Scientist: The target is a bacterial STAS domain-containing protein: MGHFQVDIQFADDVAIFKTSGYINDLGGEKIEKQCEDVLREGYRKVIINLSDSPIINSIGISILIGIVDRINKAEGNVFFTNVTNSNSRVFDFMGLSKYAPIFRTVEDAVRHVSGQA

The starting minibinder is: NEEENEEENSEEPEEELKEIIELLKEQGKKRKRLKEMLAKNEGLSEEERRRLERQVKHLTRFMKFAWKAFLEELEKMQ

Predicted complex (target, then binder):
Amino acid sequence: MGHFQVDIQFADDVAIFKTSGYINDLGGEKIEKQCEDVLREGYRKVIINLSDSPIINSIGISILIGIVDRINKAEGNVFFTNVTNSNSRVFDFMGLSKYAPIFRTVEDAVRHVSGQA
Amino acid sequence: NEEENEEENSEEPEEELKEIIELLKEQGKKRKRLKEMLAKNEGLSEEERRRLERQVKHLTRFMKFAWKAFLEELEKMQ
């Protein structure tokens, strides 16, 4: 319980989450709560850095799908960064990467968001 | 040439289909087990019960997306 963390940074209108730990039902729900909070504060662009969360179970994937759906319905965008090859294959297979593109680094994701006029 | 390589790569889609089926079986067993625990309702606190209900909901969603991916890959092989 005390090992999963979500650190939040902001760059202009982008909320940047860095998760640390196992993304299961508990970890996924903490990400979901933080997403709810930043949406309430008016943010619509969310980057999720998974560099310290290499293990994600099926329930965690389901929660991430729900997060992306929620933000897209609010006319926002989600981007993932630092995704392991294994998780990237699962994201691609589940169709998640179509709605939440994957970038190698946070810097790449920020550059992408800033280049979209 | 490239078309023949694409046909050889169709075996990769069949291997992917098998992986999807195994994933669906594994998650289905987990979901069934959680539903049985909820139906027995023995020794579960309200918090534990709500957590299990949320887990079942998320497994159902996961399996729904995996089935969609399975059907899309199967259609490509038709």

Colleague: All structures and binding effects here are computed, not measured.

Scientist: The first step makes the binder replacements H58Q and A69L. H58 lies against target I59, S62 and I63 and hydrogen-bonds to S62, while A69 grazes target F93. What is the expected outcome?

Colleague: Probably diminished binding, so the starting design remains our reference, the best so far. No reliable pose emerges. Losing the histidine's contacts may be the cost, but the two replacements cannot be separated.

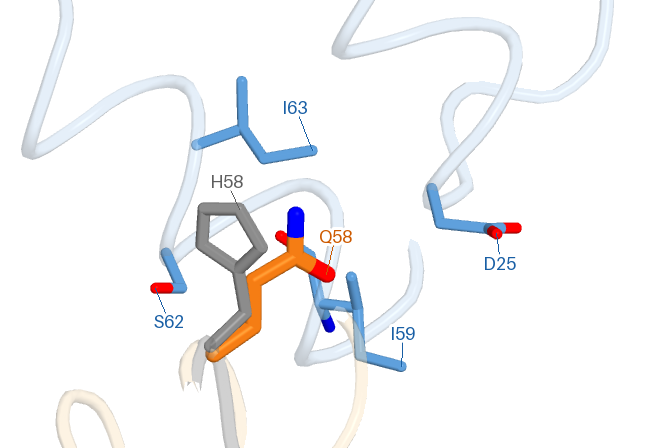
H58Q is overlaid on the reference pose near target D25, I59, S62 and I63, with the old side chain gray, the new one orange and target residues blue. The close-ups each come from a single predicted structure, whose polar contacts are dashed; some don't hold up in repeat predictions, and the text doesn't count them.

Scientist: Next come I20H and R54Q. I20 has no lasting target contact, and R54 forms a salt bridge with target E29. What is the consequence for binding?

Colleague: It is predicted to become much weaker, with no dependable placement of the binder. Neutral glutamine cannot keep the salt bridge, though a more polar residue at position 20 could also matter.

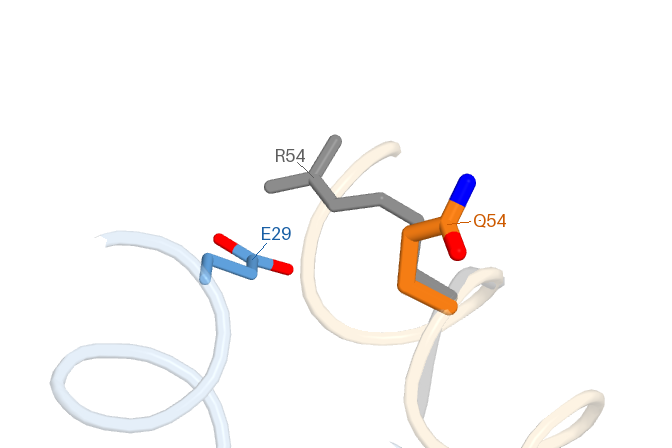
R54Q is overlaid on the reference pose beside target E29.

Scientist: I20R changes that same isoleucine, and F65P replaces a ring resting on target I65 and M94. Up, down or flat?

Colleague: Sharply down in the prediction, and the pose is uncertain. Proline removes the aromatic surface and lacks the backbone NH that a helix uses, so it plausibly distorts the binder's third helix.

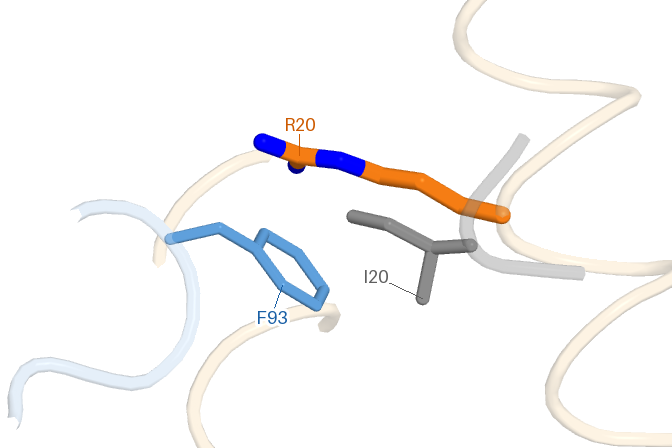
I20R is overlaid on the reference pose near target F93.

Scientist: Now Q55H with H58V. Q55 touches target D25 and I59 and hydrogen-bonds to the aspartate; H58 hydrogen-bonds to target S62. Which direction does binding take?

Colleague: Downward: modelled binding deteriorates. The binder sits differently, and neither new residue holds a target contact. The original polar pair may help position the third helix, and valine has no side-chain hydrogen bond to offer.

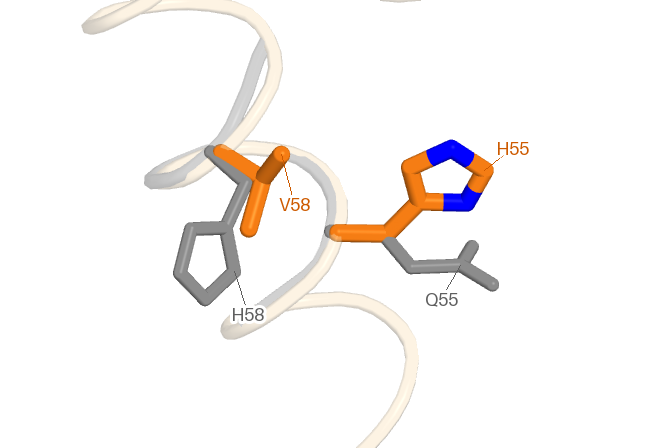
H58V and Q55H are shown with the reference binder laid onto the variant's pose.

Scientist: R54N and H58Q replace the partners of target E29 and S62. How would you characterise the impact on the bound state?

Colleague: It is predicted to be destabilised. The pose changes, leaving both new side chains without steady partners. Asparagine is short and uncharged, and glutamine may be a poor substitute for histidine's flat ring, but neither effect is isolated.

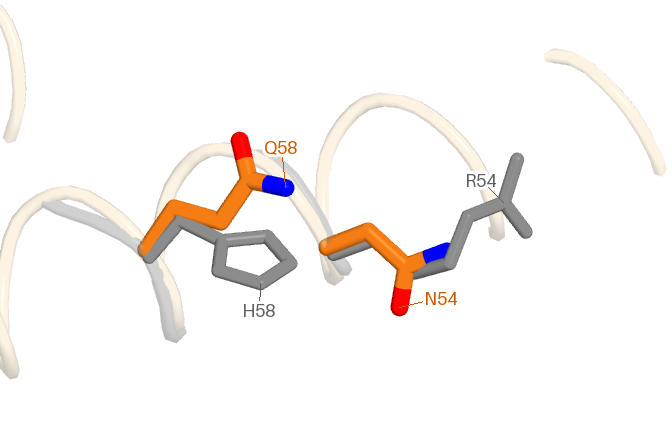
H58Q and R54N are shown with the reference binder laid onto the variant's pose.

Scientist: R54K alters the partner of target E29 again, and A66V enlarges an alanine lying against target M94. What do you predict for complex formation?

Colleague: It is predicted to be strongly disfavoured, with no convincing pose. Lysine keeps the charge, so either arginine's reach and shape matter, or branched valine fits poorly in the helix, or both.

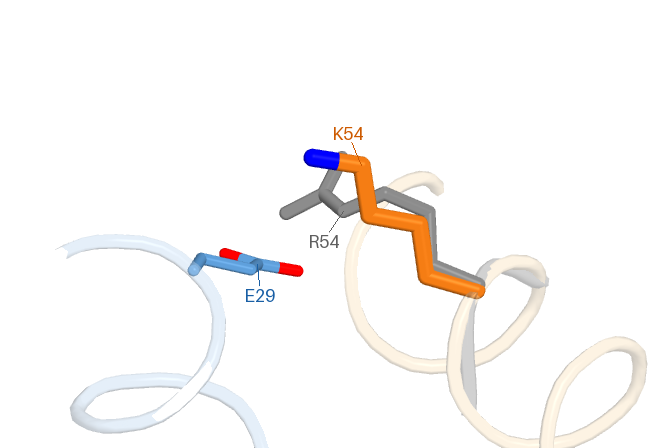
R54K is overlaid on the reference pose beside target E29.

Scientist: R51K comes alone. R51 makes a salt bridge with target D25 and leans on target L26. What should we expect?

Colleague: Probably greatly diminished binding, and the binder cannot be placed reliably. Positive charge alone appears insufficient here. Arginine's longer side chain and flat guanidinium group may reach the aspartate while also covering the leucine.

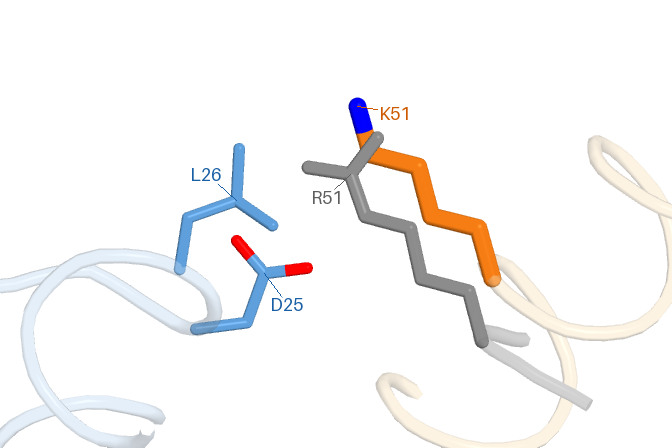
R51K is shown with target D25 and L26.

Scientist: Then I20T and R61F. I20 has no stable partner, while R61 touches target S62 and hydrogen-bonds to its backbone. What happens to binding?

Colleague: It is computed to become much weaker, without a trustworthy pose. Phenylalanine's ring cannot donate that hydrogen bond, and threonine may make the second helix less stable. The starting design is still the reference.

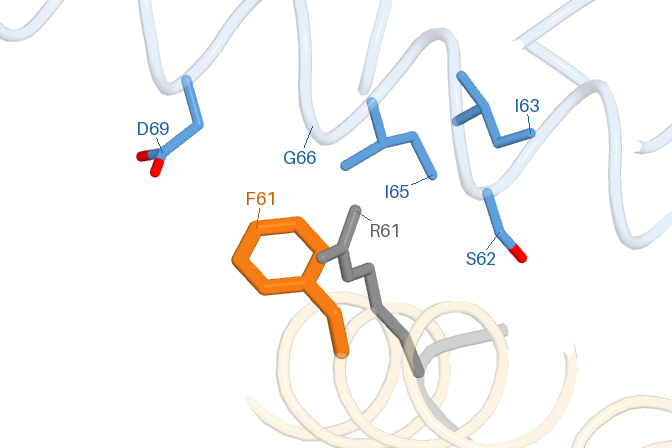
R61F is shown with target S62, I63, I65, G66 and D69.

Scientist: E12Y lies in a binder loop and E19F in the second helix. Neither glutamate consistently touches the target. Up, down or flat?

Colleague: Up, by prediction, and both replacements enter the reference. F19 settles against target R89 and V90, while Y12 finds no regular partner. Binder E16 gains a salt bridge to target R89, and binder R61 trades packing against target S62 for further hydrogen bonding to it. The F19 ring probably extends the nonpolar interface, although a contribution from Y12 cannot be excluded.

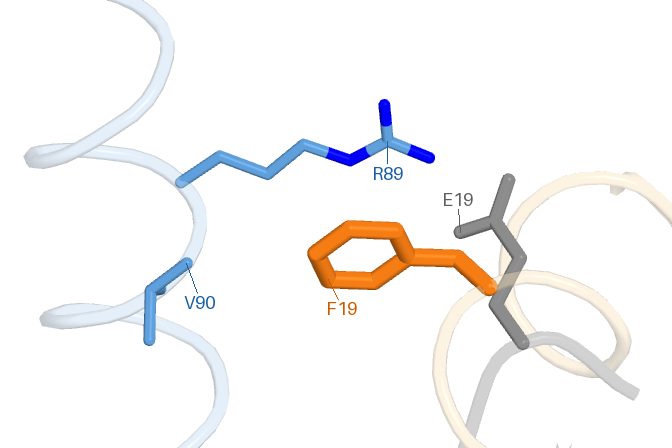
E19F is shown with target R89 and V90.

Scientist: On that reference, Q27H replaces a second-helix glutamine that touches and hydrogen-bonds to target S58. Which way does binding move?

Colleague: Steeply downward in the prediction. Yet H27 keeps both kinds of contact with the serine, and target F93 gains binder E16 while losing binder A69. These contacts do not explain so large a drop.

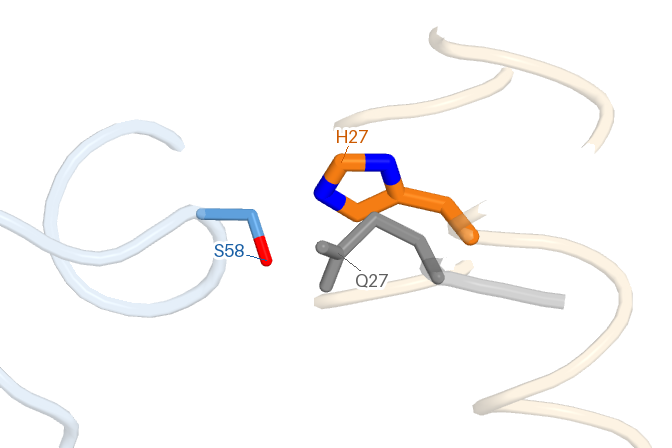
Q27H is shown with target S58.

Scientist: Next are E15I and A69R. E15 just brushes target R89, and A69 rests on target F93. How does the bound state fare?

Colleague: It is predicted to be greatly destabilised, and no clear pose results. Arginine may be awkward beside the phenylalanine because of its bulk and charge, while isoleucine removes an acid near the target's arginine. Either could be responsible.

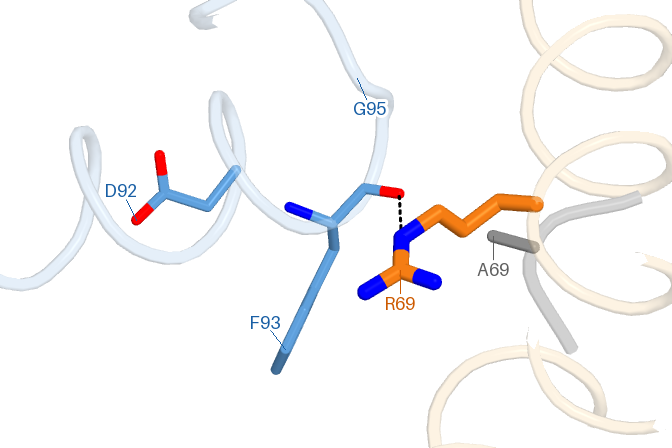
A69R is shown with target D92, F93 and G95.

Scientist: A66V returns by itself. In this reference, A66 only skims target F93 and M94. What is your prediction for complex formation?

Colleague: It is expected to be strongly disfavoured. V66 does contact target M94, but binder E16 loses its salt bridge to target R89, and binder R61 loses some hydrogen bonding to target S62. The extra bulk may nudge the helices out of alignment, so a local gain can carry costs elsewhere.

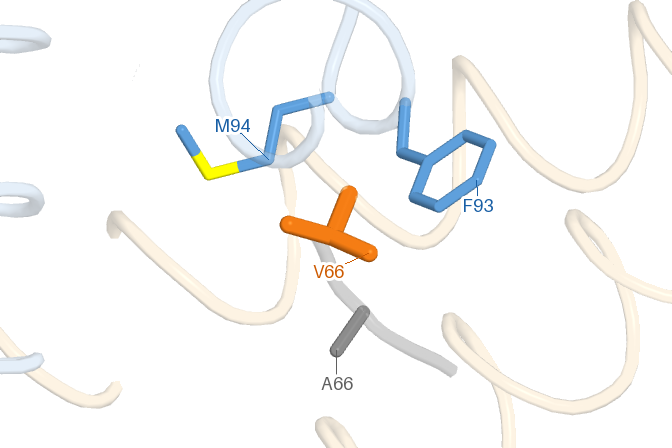
A66V is shown with target F93 and M94.

Scientist: R54V and L59A replace the arginine paired with target E29 and the leucine touching target I59. What is the likely outcome?

Colleague: Probably much poorer binding, with the pose left unresolved. Valine cannot form the salt bridge, and alanine offers little nonpolar surface to the isoleucine. Both losses plausibly contribute.

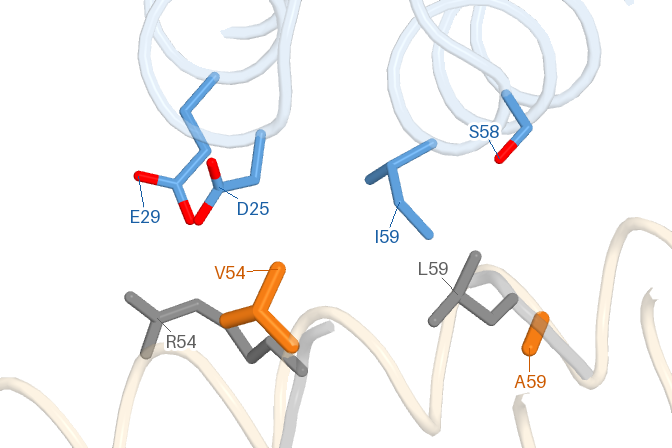
L59A and R54V are shown with target D25, E29, S58 and I59.

Scientist: Now I20L and R61K. In this reference I20 contacts target F93, and R61 hydrogen-bonds to target S62, including its backbone. What follows for binding?

Colleague: It is predicted to become weaker. L20 only grazes target F93 and M94, and K61 hardly reaches S62. Binder E16 moves from target R89 to F93, binder A69 moves from target F93 to M94, and binder H58 loses its packing against target S62. A new salt bridge from binder E72 to target K98 apparently does not compensate. Lysine may lack the hydrogen-bonding geometry needed here, though the leucine could share the blame.

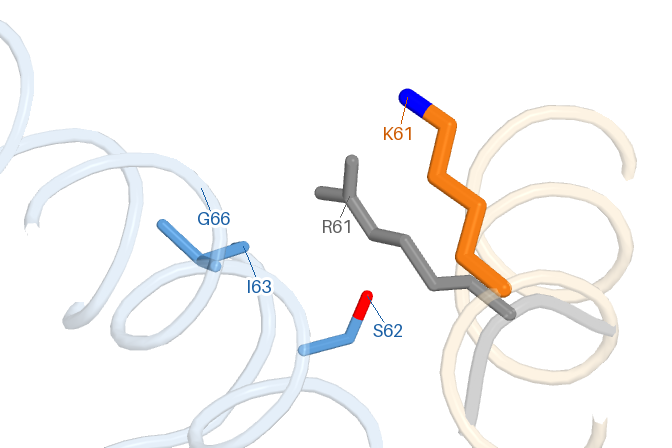
R61K is shown with target S62, I63 and G66.

Scientist: F19E and L59P come together. F19 covers target R89 and V90, and L59 meets target I59. Up, down or flat?

Colleague: Far down, as computed, with no credible pose. Restoring glutamate removes the ring's packing surface, while proline probably disrupts the third helix in the middle of its contact face.

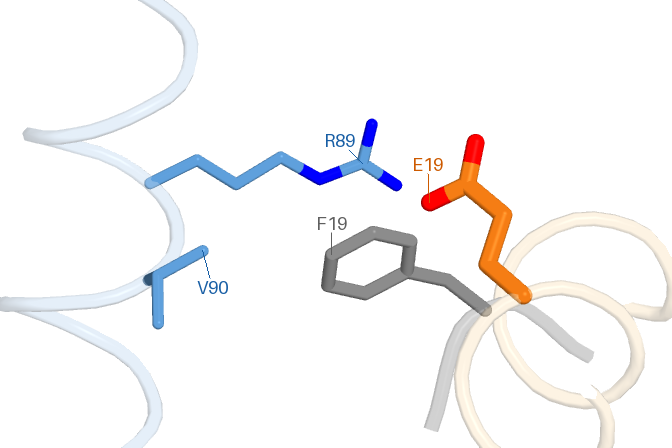
F19E is overlaid on the reference pose near target R89 and V90.

Scientist: Then L23V and F62W. L23 touches target F93, and F62 nestles among target S58, I61 and M94. In which direction does binding go?

Colleague: Downward: predicted binding deteriorates greatly, and the binder's position is uncertain. Tryptophan may be too large for that space, while valine may be too short to reach the target's phenylalanine.

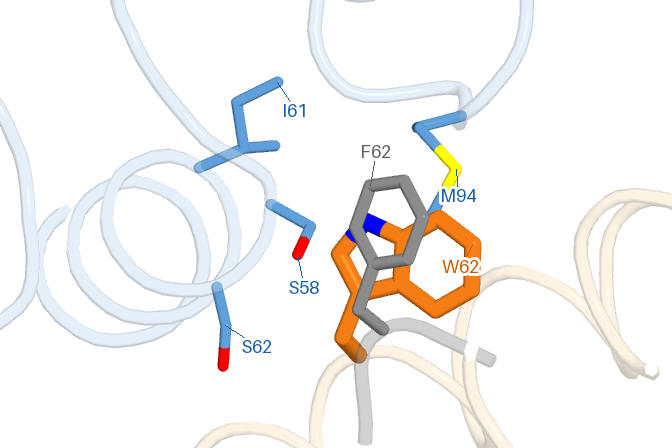
F62W is shown with target S58, I61, S62 and M94.

Scientist: Q27E changes the hydrogen-bond partner of target S58, and F62L changes the ring beside target S58, I61 and M94. What is the impact on the bound state?

Colleague: It is predicted to be stabilised, and both replacements join the reference. E27 keeps the glutamine's contacts, and L62 keeps the ring's partners while adding target S62. Binder E16, F19 and R61 gain packing against target F93, M94 and G66, respectively. In exchange, E16 loses its salt bridge, binder I20 leaves target F93, and binder Q55 leaves target I59. The smaller leucine may let the helices seat better, or glutamate may accept the serine's hydrogen bond more strongly; this step cannot distinguish them.

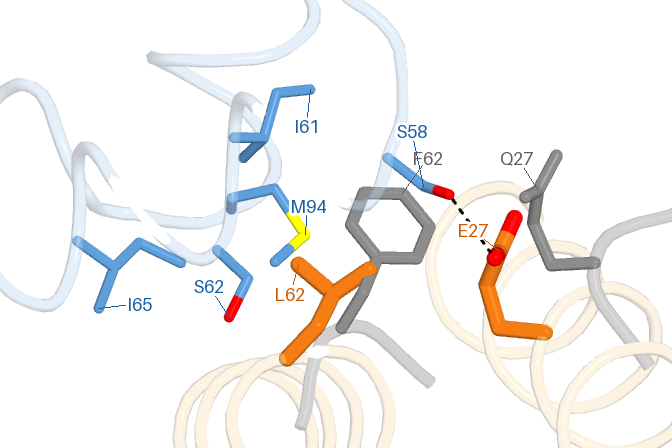
F62L and Q27E are shown with target S58, I61, S62, I65 and M94.

Scientist: A69Q replaces a third-helix alanine that now only brushes target F93 and M94. What do you predict for complex formation?

Colleague: It is predicted to be favoured, and the replacement is kept. Q69 lies against target M94 and G95 and hydrogen-bonds to target K98. Glutamine seems long enough to span the gap, and its neutral amide can accept a hydrogen bond from lysine, which an arginine here might repel.

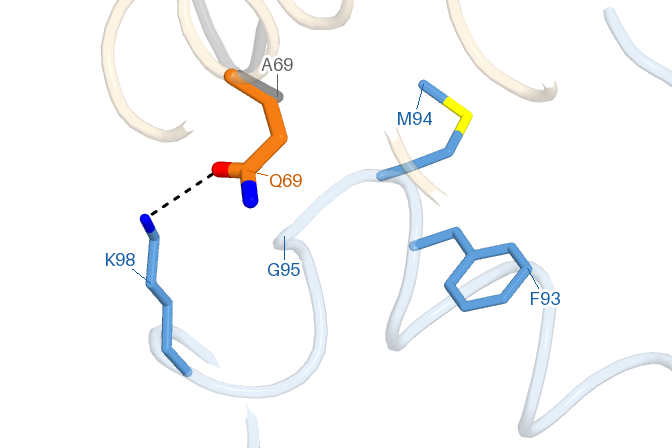
A69Q is shown with target F93, M94, G95 and K98.

Scientist: Which design is best overall?

Colleague: The one carrying E12Y, E19F, Q27E, F62L and A69Q, which has a confidently modelled interface and is predicted to bind far better than the start: NEEENEEENSEYPEEELKFIIELLKEEGKKRKRLKEMLAKNEGLSEEERRRLERQVKHLTRLMKFAWKQFLEELEKMQ

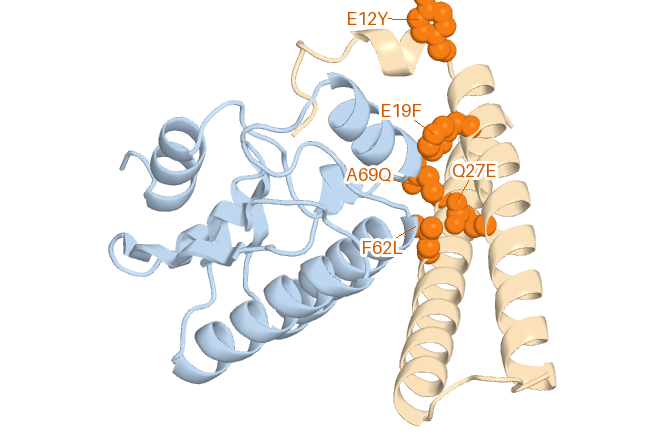
The final complex shows the target in pale blue and the binder in pale orange, with side chains that differ from the start as orange spheres.

Scientist: So what does this target want from a binder?

Colleague: The predictions favour a nonpolar centre spread over two binder helices. On the second helix, aromatic F19 and aliphatic L23 together cover target V90, F93 and M94. On the third, L59 meets target I59, L62 fits against target I61 and M94, and the F65 ring spans target I65, M94, G95, L96 and Y99.

Around that centre, they favour well-matched polar partners. Binder arginines 51 and 54 pair with target D25 and E29, and binder glutamates 15 and 72 pair with target R89 and K98. Hydrogen bonds run from binder to target between E27 and S58, Q55 and D25, and Q69 and K98, while binder H58 and R61 both engage target S62.

The clearest things to avoid are lysine at binder position 51, histidine at 27 and valine at 66, each of which alone sharply lowers predicted binding. Paired replacements also argue, less directly, against proline in the third helix, tryptophan at 62, arginine at 69, and giving up R54, H58 or R61. In these predictions, keeping a charge or a contact is not always enough; side-chain size and shape appear to matter too.